# Shaping a nanobody against the bactofilin CcmA

The target is CcmA, a bactofilin-family protein from Symbiobacteriaceae. Its site is a stretch of β-strands and short loops, approached by the CDR2 and CDR3 loops of a nanobody.

Target: MFGRRQGDTAGSGRVQTVIGEGTEIRGTIRSTGVMRIDGFLEGTLEHAGELVVGPQGRLVAKVRAKSLALAGEIRGDVQVEGKLELLATARLHGNISAAQLVVHEGAVFEGRSEPNAQASRTPHGSAAPEVPEPHPGPAAPGGPGPRL

Starting nanobody: DVQLVESGGGLVQPGGSLRLSCAASGRTFSKYAYGWFRQAPGKEREFVVAISRNGITLDAVSLEGRFTISRDNAKNTVYLQINSLRPEDTAVYYCASLRSIWIFDPNDEDPVDYWGQGTLVTVSS

None of these nanobodies has been made or assayed, so every structure and outcome is a computed prediction. Numbering runs sequentially along each chain, without an antibody scheme. Mutations are always in the binder, and each step is compared with the parent sequence, the best design so far.

## The CDR3 loop

Binder Pro106 rests against target Glu24. Is the Pro106Asn variant a stronger or weaker binder than the parent sequence?

Prediction: Neither, about on par, so it is not kept. The binder shifts, and Asn106 finds no steady partner.

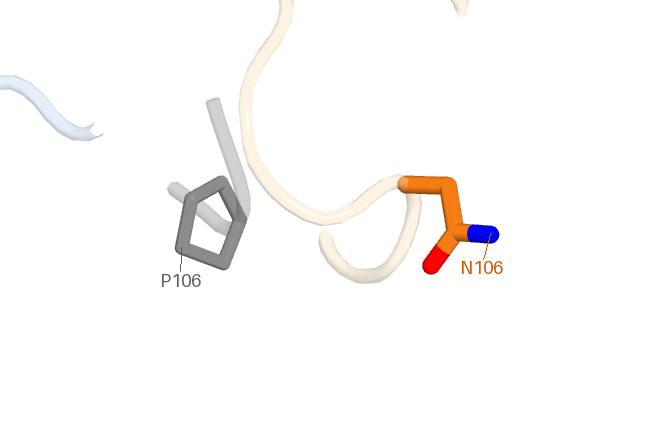
Pro106Asn, with the old binder overlaid on the new pose and no target residue near enough to draw; close-ups show old side chains gray, new ones orange and target residues blue. In every panel, a dashed line is a polar contact in that particular model; some don't hold up in repeat predictions, and the text doesn't count them.

Suppose Pro106Leu replaces that same proline beside target Glu24. Would that be an upgrade?

Prediction: No, more of a wash. Again the binder moves and the contact disappears, suggesting that proline's packing contributes little.

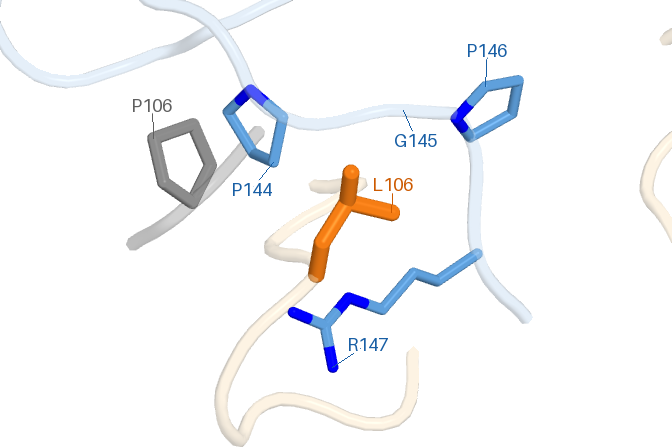
Pro106Leu, with the old binder overlaid on the new pose, near target Pro144 to Arg147.

Binder Ala33, in CDR1, has no steady target contact, while Pro106 meets target Glu24. Is Ala33Asp with Pro106Asn an upgrade?

Prediction: Yes, an upgrade, and both enter the parent sequence. In a shifted pose, Asn106 grazes target Gly22, Thr23 and Glu24. Since Pro106Asn alone is neutral, Asp33 seems to matter, by itself or in combination, although it makes no steady contact to explain why.

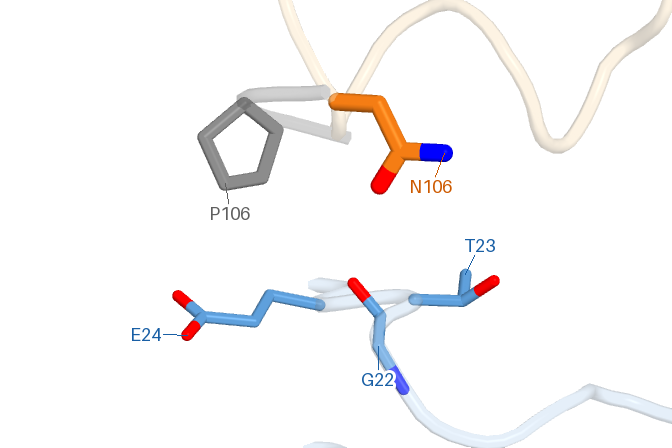
Pro106Asn beside target Gly22, Thr23 and Glu24.

## The nonpolar strand face

Binder Leu58, in CDR2, lies against target Ile25 and Gly27. Does Leu58Met help, hurt or change nothing?

Prediction: It hurts badly. No reliable binding arrangement emerges. Methionine is also hydrophobic, so leucine's particular shape probably matters.

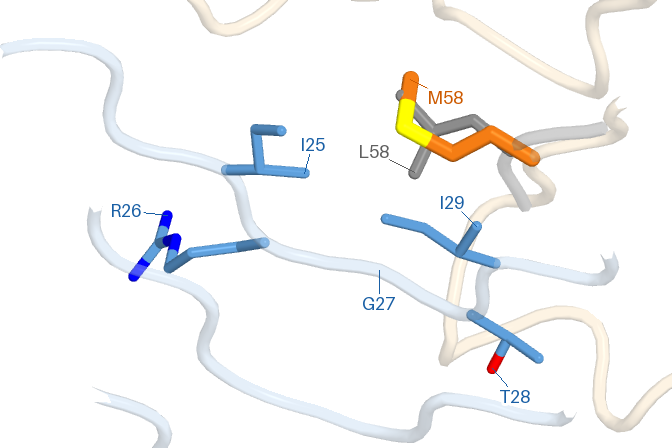
Leu58Met with target Ile25 to Ile29.

Binder Trp102, in CDR3, covers target Ile19, Ile25 and Ile29. Does Trp102Leu bind more strongly or more weakly?

Prediction: More weakly. Leu102 reaches only target Thr17, and a new contact between binder Val61 and target Gly27 does not compensate. Leucine is probably too small to span the three isoleucines.

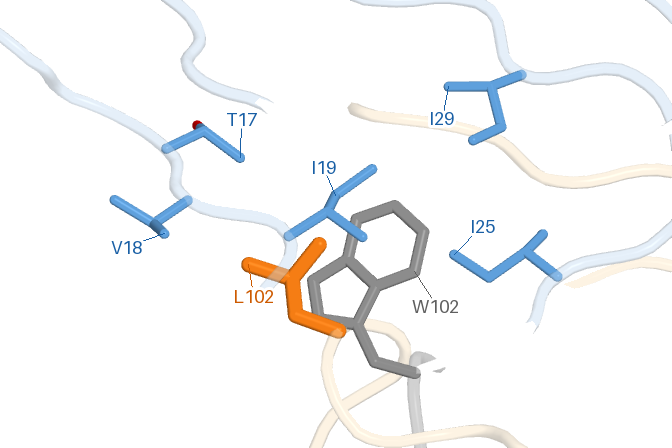
Trp102Leu with target Thr17, Ile19, Ile25 and Ile29.

## The rim and the CDR2 strand

Binder Asn54 has no steady partner, and Asn106 brushes target Gly22 to Glu24. Would swapping in Asn54Ala and Asn106Phe improve binding?

Prediction: No, a downgrade. Neither new residue holds a target contact. An aromatic ring may suit this polar rim poorly, but the two mutations cannot be separated.

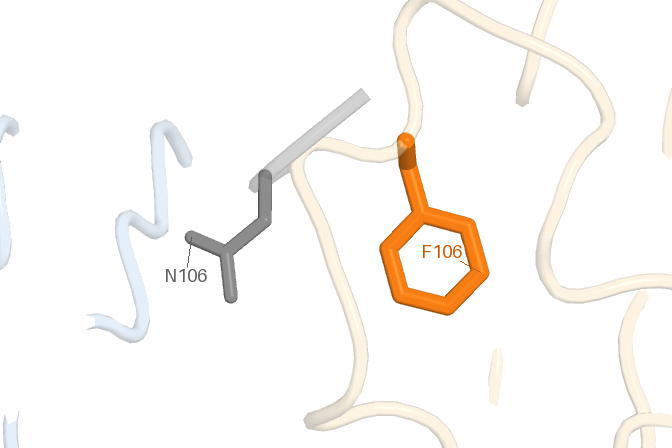
Asn106Phe, with the old binder overlaid on the new pose and no target residue near enough to draw.

Binder Phe104 makes no lasting contact with the target. Is Phe104Gly an upgrade?

Prediction: Yes, an upgrade, and it joins the parent sequence. Gly104 lightly touches target Glu24, and binder Asp105 gains a salt bridge to target Arg26. Glycine's flexibility and lack of bulk may let the loop settle closer.

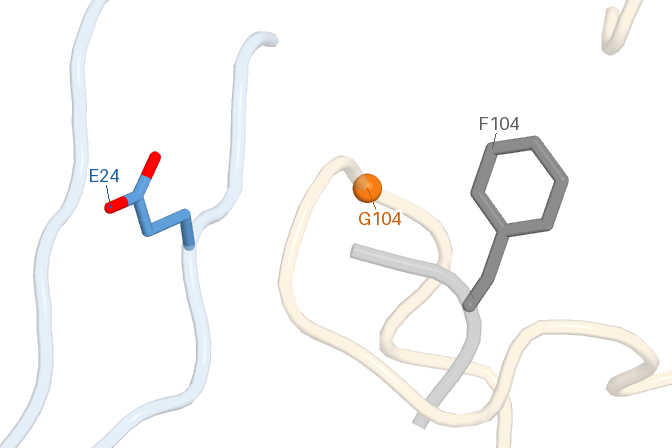
Phe104Gly beside target Glu24.

Binder Thr57 makes a backbone-to-backbone hydrogen bond with target Arg30, and Leu58 sits on target Ile25 and Gly27. How does Thr57Leu with Leu58Asn rate: helpful, harmful or neutral?

Prediction: Very harmful. The model cannot place the binder with confidence. A polar amide on a nonpolar surface is a plausible cause, though this step cannot apportion blame.

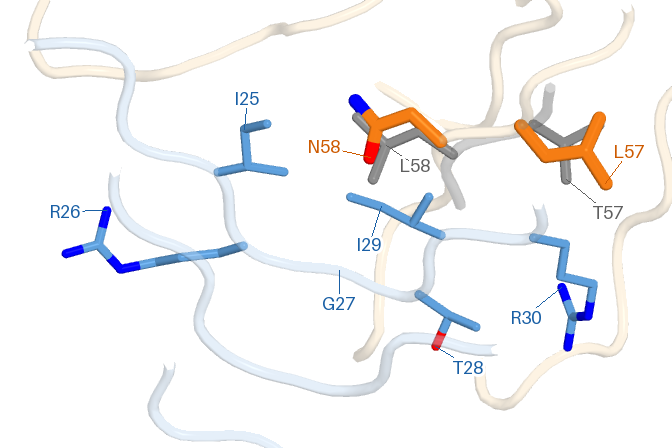
Thr57Leu and Leu58Asn, overlaid on the earlier pose, with target Ile25 to Arg30.

Binder Ile103 has no steady target partner. Is the Ile103Lys variant stronger or weaker?

Prediction: Weaker. Lys103 only skims target Glu24, while binder Asp105 loses its bridge to target Arg26 and binder Asn106 stops packing against Glu24. The added charge may disturb its neighbors' interactions.

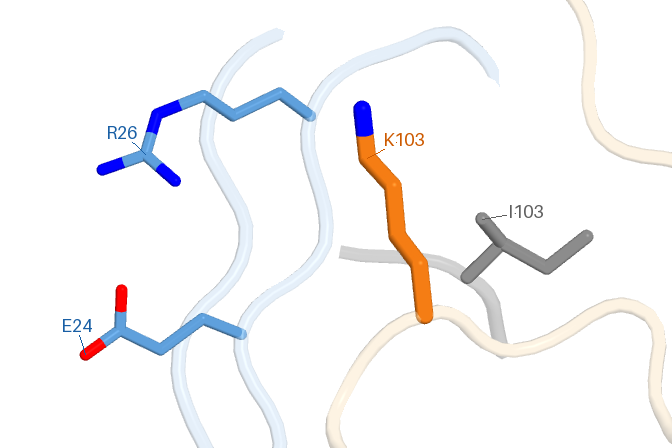
Ile103Lys with target Glu24 and Arg26.

Binder Ile56 nestles against target Thr17 and Ser31, and Asn106 now both touches and hydrogen-bonds to target Glu24. Suppose Ile56Gly and Asn106His come in together. Would binding improve?

Prediction: No, a steep downgrade. No dependable pose remains. Glycine removes a packing side chain and histidine changes the hydrogen-bonding geometry, so either could be responsible.

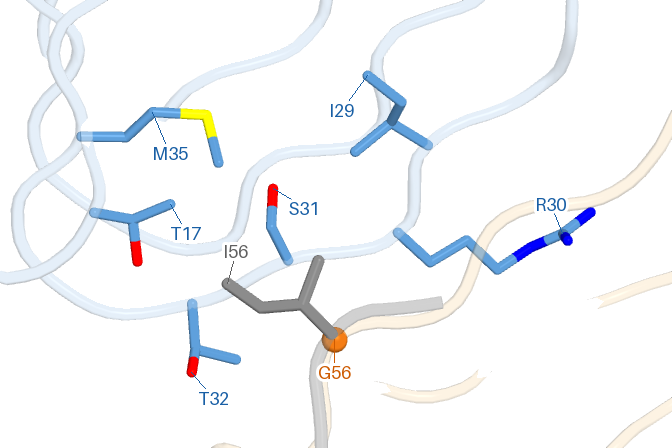
Ile56Gly, overlaid on the earlier pose, with target Thr17, Ser31 and Thr32.

Binder Ile56 contacts target Thr17 and Ser31, while Asp59 pairs backbones with target Thr28 and forms a salt bridge with Arg30. Is Ile56Gln with Asp59Thr an upgrade?

Prediction: No, a large downgrade. Gln56 touches target Ser31 and hydrogen-bonds to Thr17 and the Thr32 backbone. Thr59 keeps the backbone pairing but loses the salt bridge. These contacts do not clearly explain so large a drop.

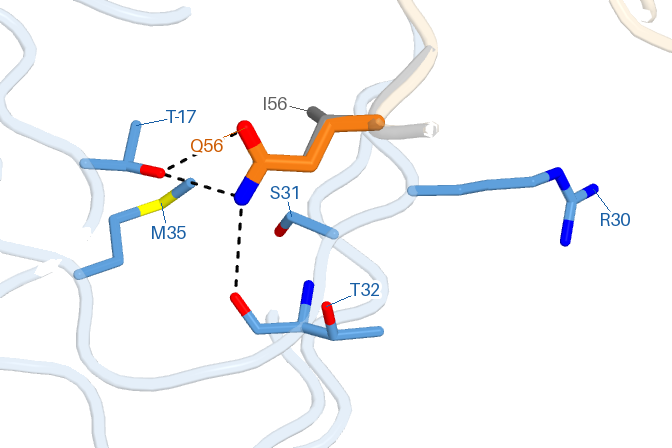
Ile56Gln, with the old binder overlaid on the new pose, near target Thr17, Ser31 and Thr32.

## Charged and nonpolar contacts along the strands

Binder Asp105 bridges to target Arg26 but also lies near the like-charged Glu24. Does Asp105Tyr help, hurt or leave binding unchanged?

Prediction: It hurts greatly. Tyr105 leans on target Glu24 and Ile25, and binder Trp102 adds a contact with target Thr17. The lost salt bridge or the ring's bulk may outweigh this extra packing.

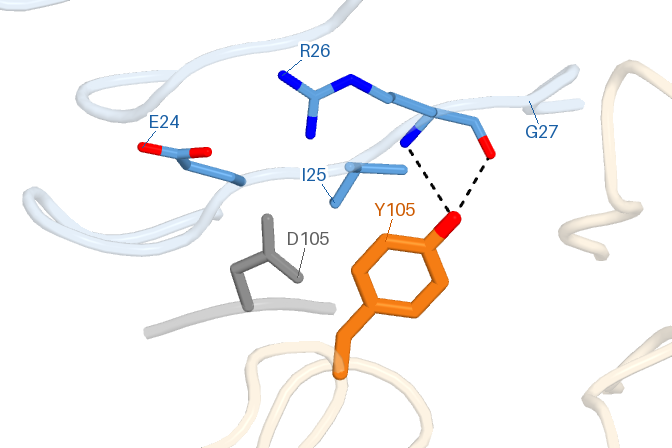
Asp105Tyr, with the old binder overlaid on the new pose, near target Glu24, Ile25 and Arg26.

Binder Trp102 spans the target's three isoleucines, and Asp105 pairs with target Arg26. Is the variant with Trp102His and Asp105Ala stronger or weaker?

Prediction: Much weaker. Its placement on the target becomes uncertain. Histidine is smaller and more polar than tryptophan, and alanine cannot form a salt bridge, so both may contribute.

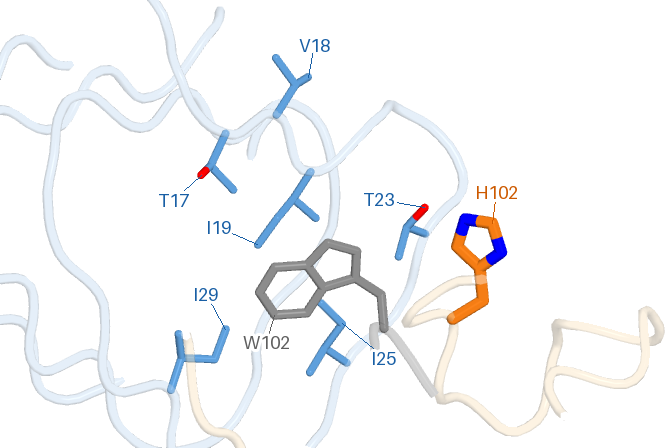
Trp102His, overlaid on the earlier pose, with target Ile19, Ile25 and Ile29.

Suppose Leu58Asn alone replaces the leucine lying on target Ile25 and Gly27. Would that be an upgrade?

Prediction: No, a severe downgrade, with no trustworthy pose. This mutation is therefore enough to account for the earlier result with Thr57Leu. Burying an amide against this surface probably costs too much.

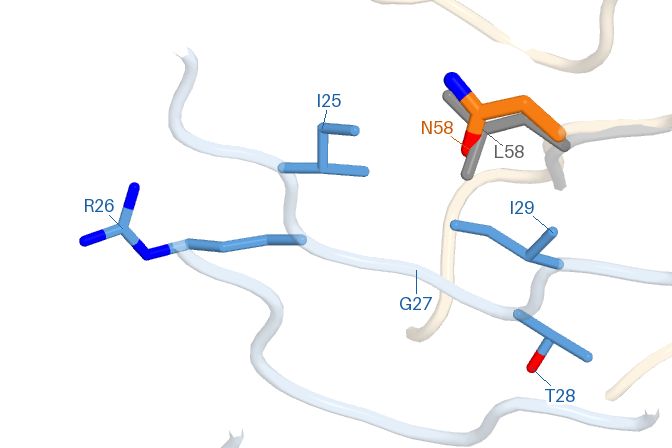
Leu58Asn, overlaid on the earlier pose, with target Ile25 to Ile29.

Binder Asn106 hydrogen-bonds to target Glu24. Is Asn106Leu an upgrade?

Prediction: No, a large downgrade. Leu106 holds no contact, and binder Asp105 loses its bridge to target Arg26. Leucine is neutral at this position in the starting design, so the cost likely reflects polar contacts that the loop has since acquired.

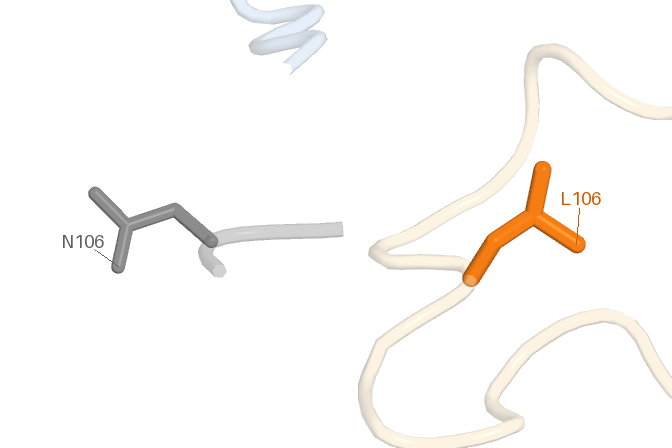
Asn106Leu, with the old binder overlaid on the new pose and no target residue near enough to draw.

Binder Leu58 touches target Ile25 and Gly27, and Asn106 bonds to target Glu24. Is Leu58Ile with Asn106Arg helpful, harmful or neutral?

Prediction: Very harmful. Ile58 contacts target Ile25 and Ile29, while Arg106 finds no steady partner despite its favorable charge for Glu24. Binder Trp102 loses target Ile29, and the Asp105 salt bridge breaks. Either mutation could be distorting the fit.

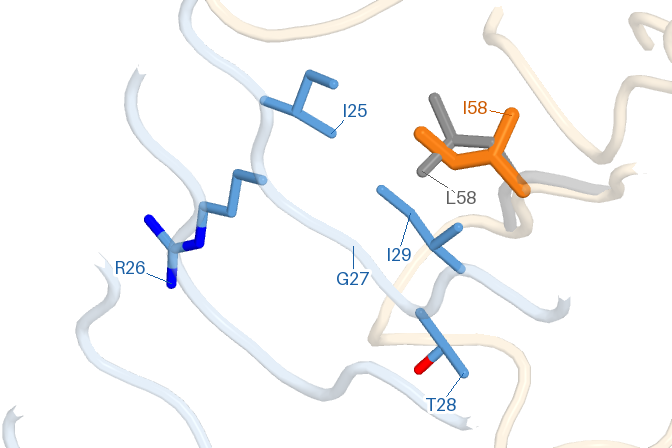
Leu58Ile with target Ile25 to Ile29.

Binder Ile56 sits against target Thr17 and Ser31, and Asp59 engages the target's Thr28 backbone and Arg30 side chain. Is the variant with Ile56Asp and Asp59Gln stronger or weaker?

Prediction: Stronger, and both mutations are kept. Asp56 touches target Ser31 and hydrogen-bonds to both the backbone and side chain of Thr32. Gln59 preserves the backbone pairing. Binder Trp102 trades target Ile25 for Thr17 and Met35. The salt bridges to target Arg26 and Arg30 both disappear, so the new hydrogen bonds and packing may more than repay them, though neither mutation can take sole credit.

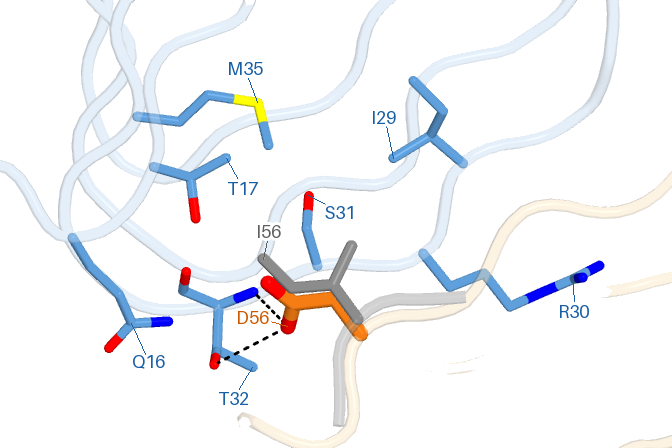
Ile56Asp with target Thr17, Ser31 and Thr32.

## What the target wants

The best design carries Ala33Asp, Ile56Asp, Asp59Gln, Phe104Gly and Pro106Asn. It is predicted to bind far better than the starting nanobody, with a confidently modelled interface.

Best design: DVQLVESGGGLVQPGGSLRLSCAASGRTFSKYDYGWFRQAPGKEREFVVAISRNGDTLQAVSLEGRFTISRDNAKNTVYLQINSLRPEDTAVYYCASLRSIWIGDNNDEDPVDYWGQGTLVTVSS

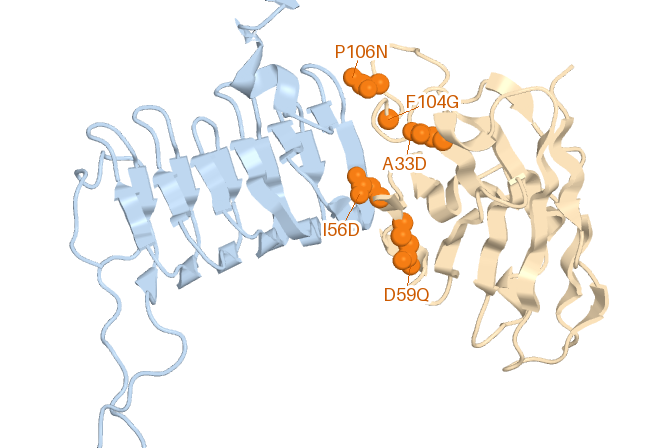
The whole complex, with the target pale blue, the binder pale orange and side chains that differ from the start as orange spheres.

The predictions favor a hydrophobic center, with binder Leu58 on target Ile25, Gly27 and Ile29, and the broad ring of binder Trp102 across target Thr17, Ile19, Ile29 and Met35. Alongside, binder residues 57 and 59 pair backbones with target Arg30 and Thr28, as neighboring β-strands do.

At the edges, they favor small or polar binder residues: Asp56 by target Thr32, together with Gln59, and Gly104 and Asn106 in CDR3, the latter ending up against target Gly22. Asp33 is retained without a direct contact, and neither salt bridge appears indispensable.

They disfavor methionine or asparagine at binder position 58, a smaller side chain at 102, lysine at 103, tyrosine at 105, and replacing Asn106 once the loop has settled against the target.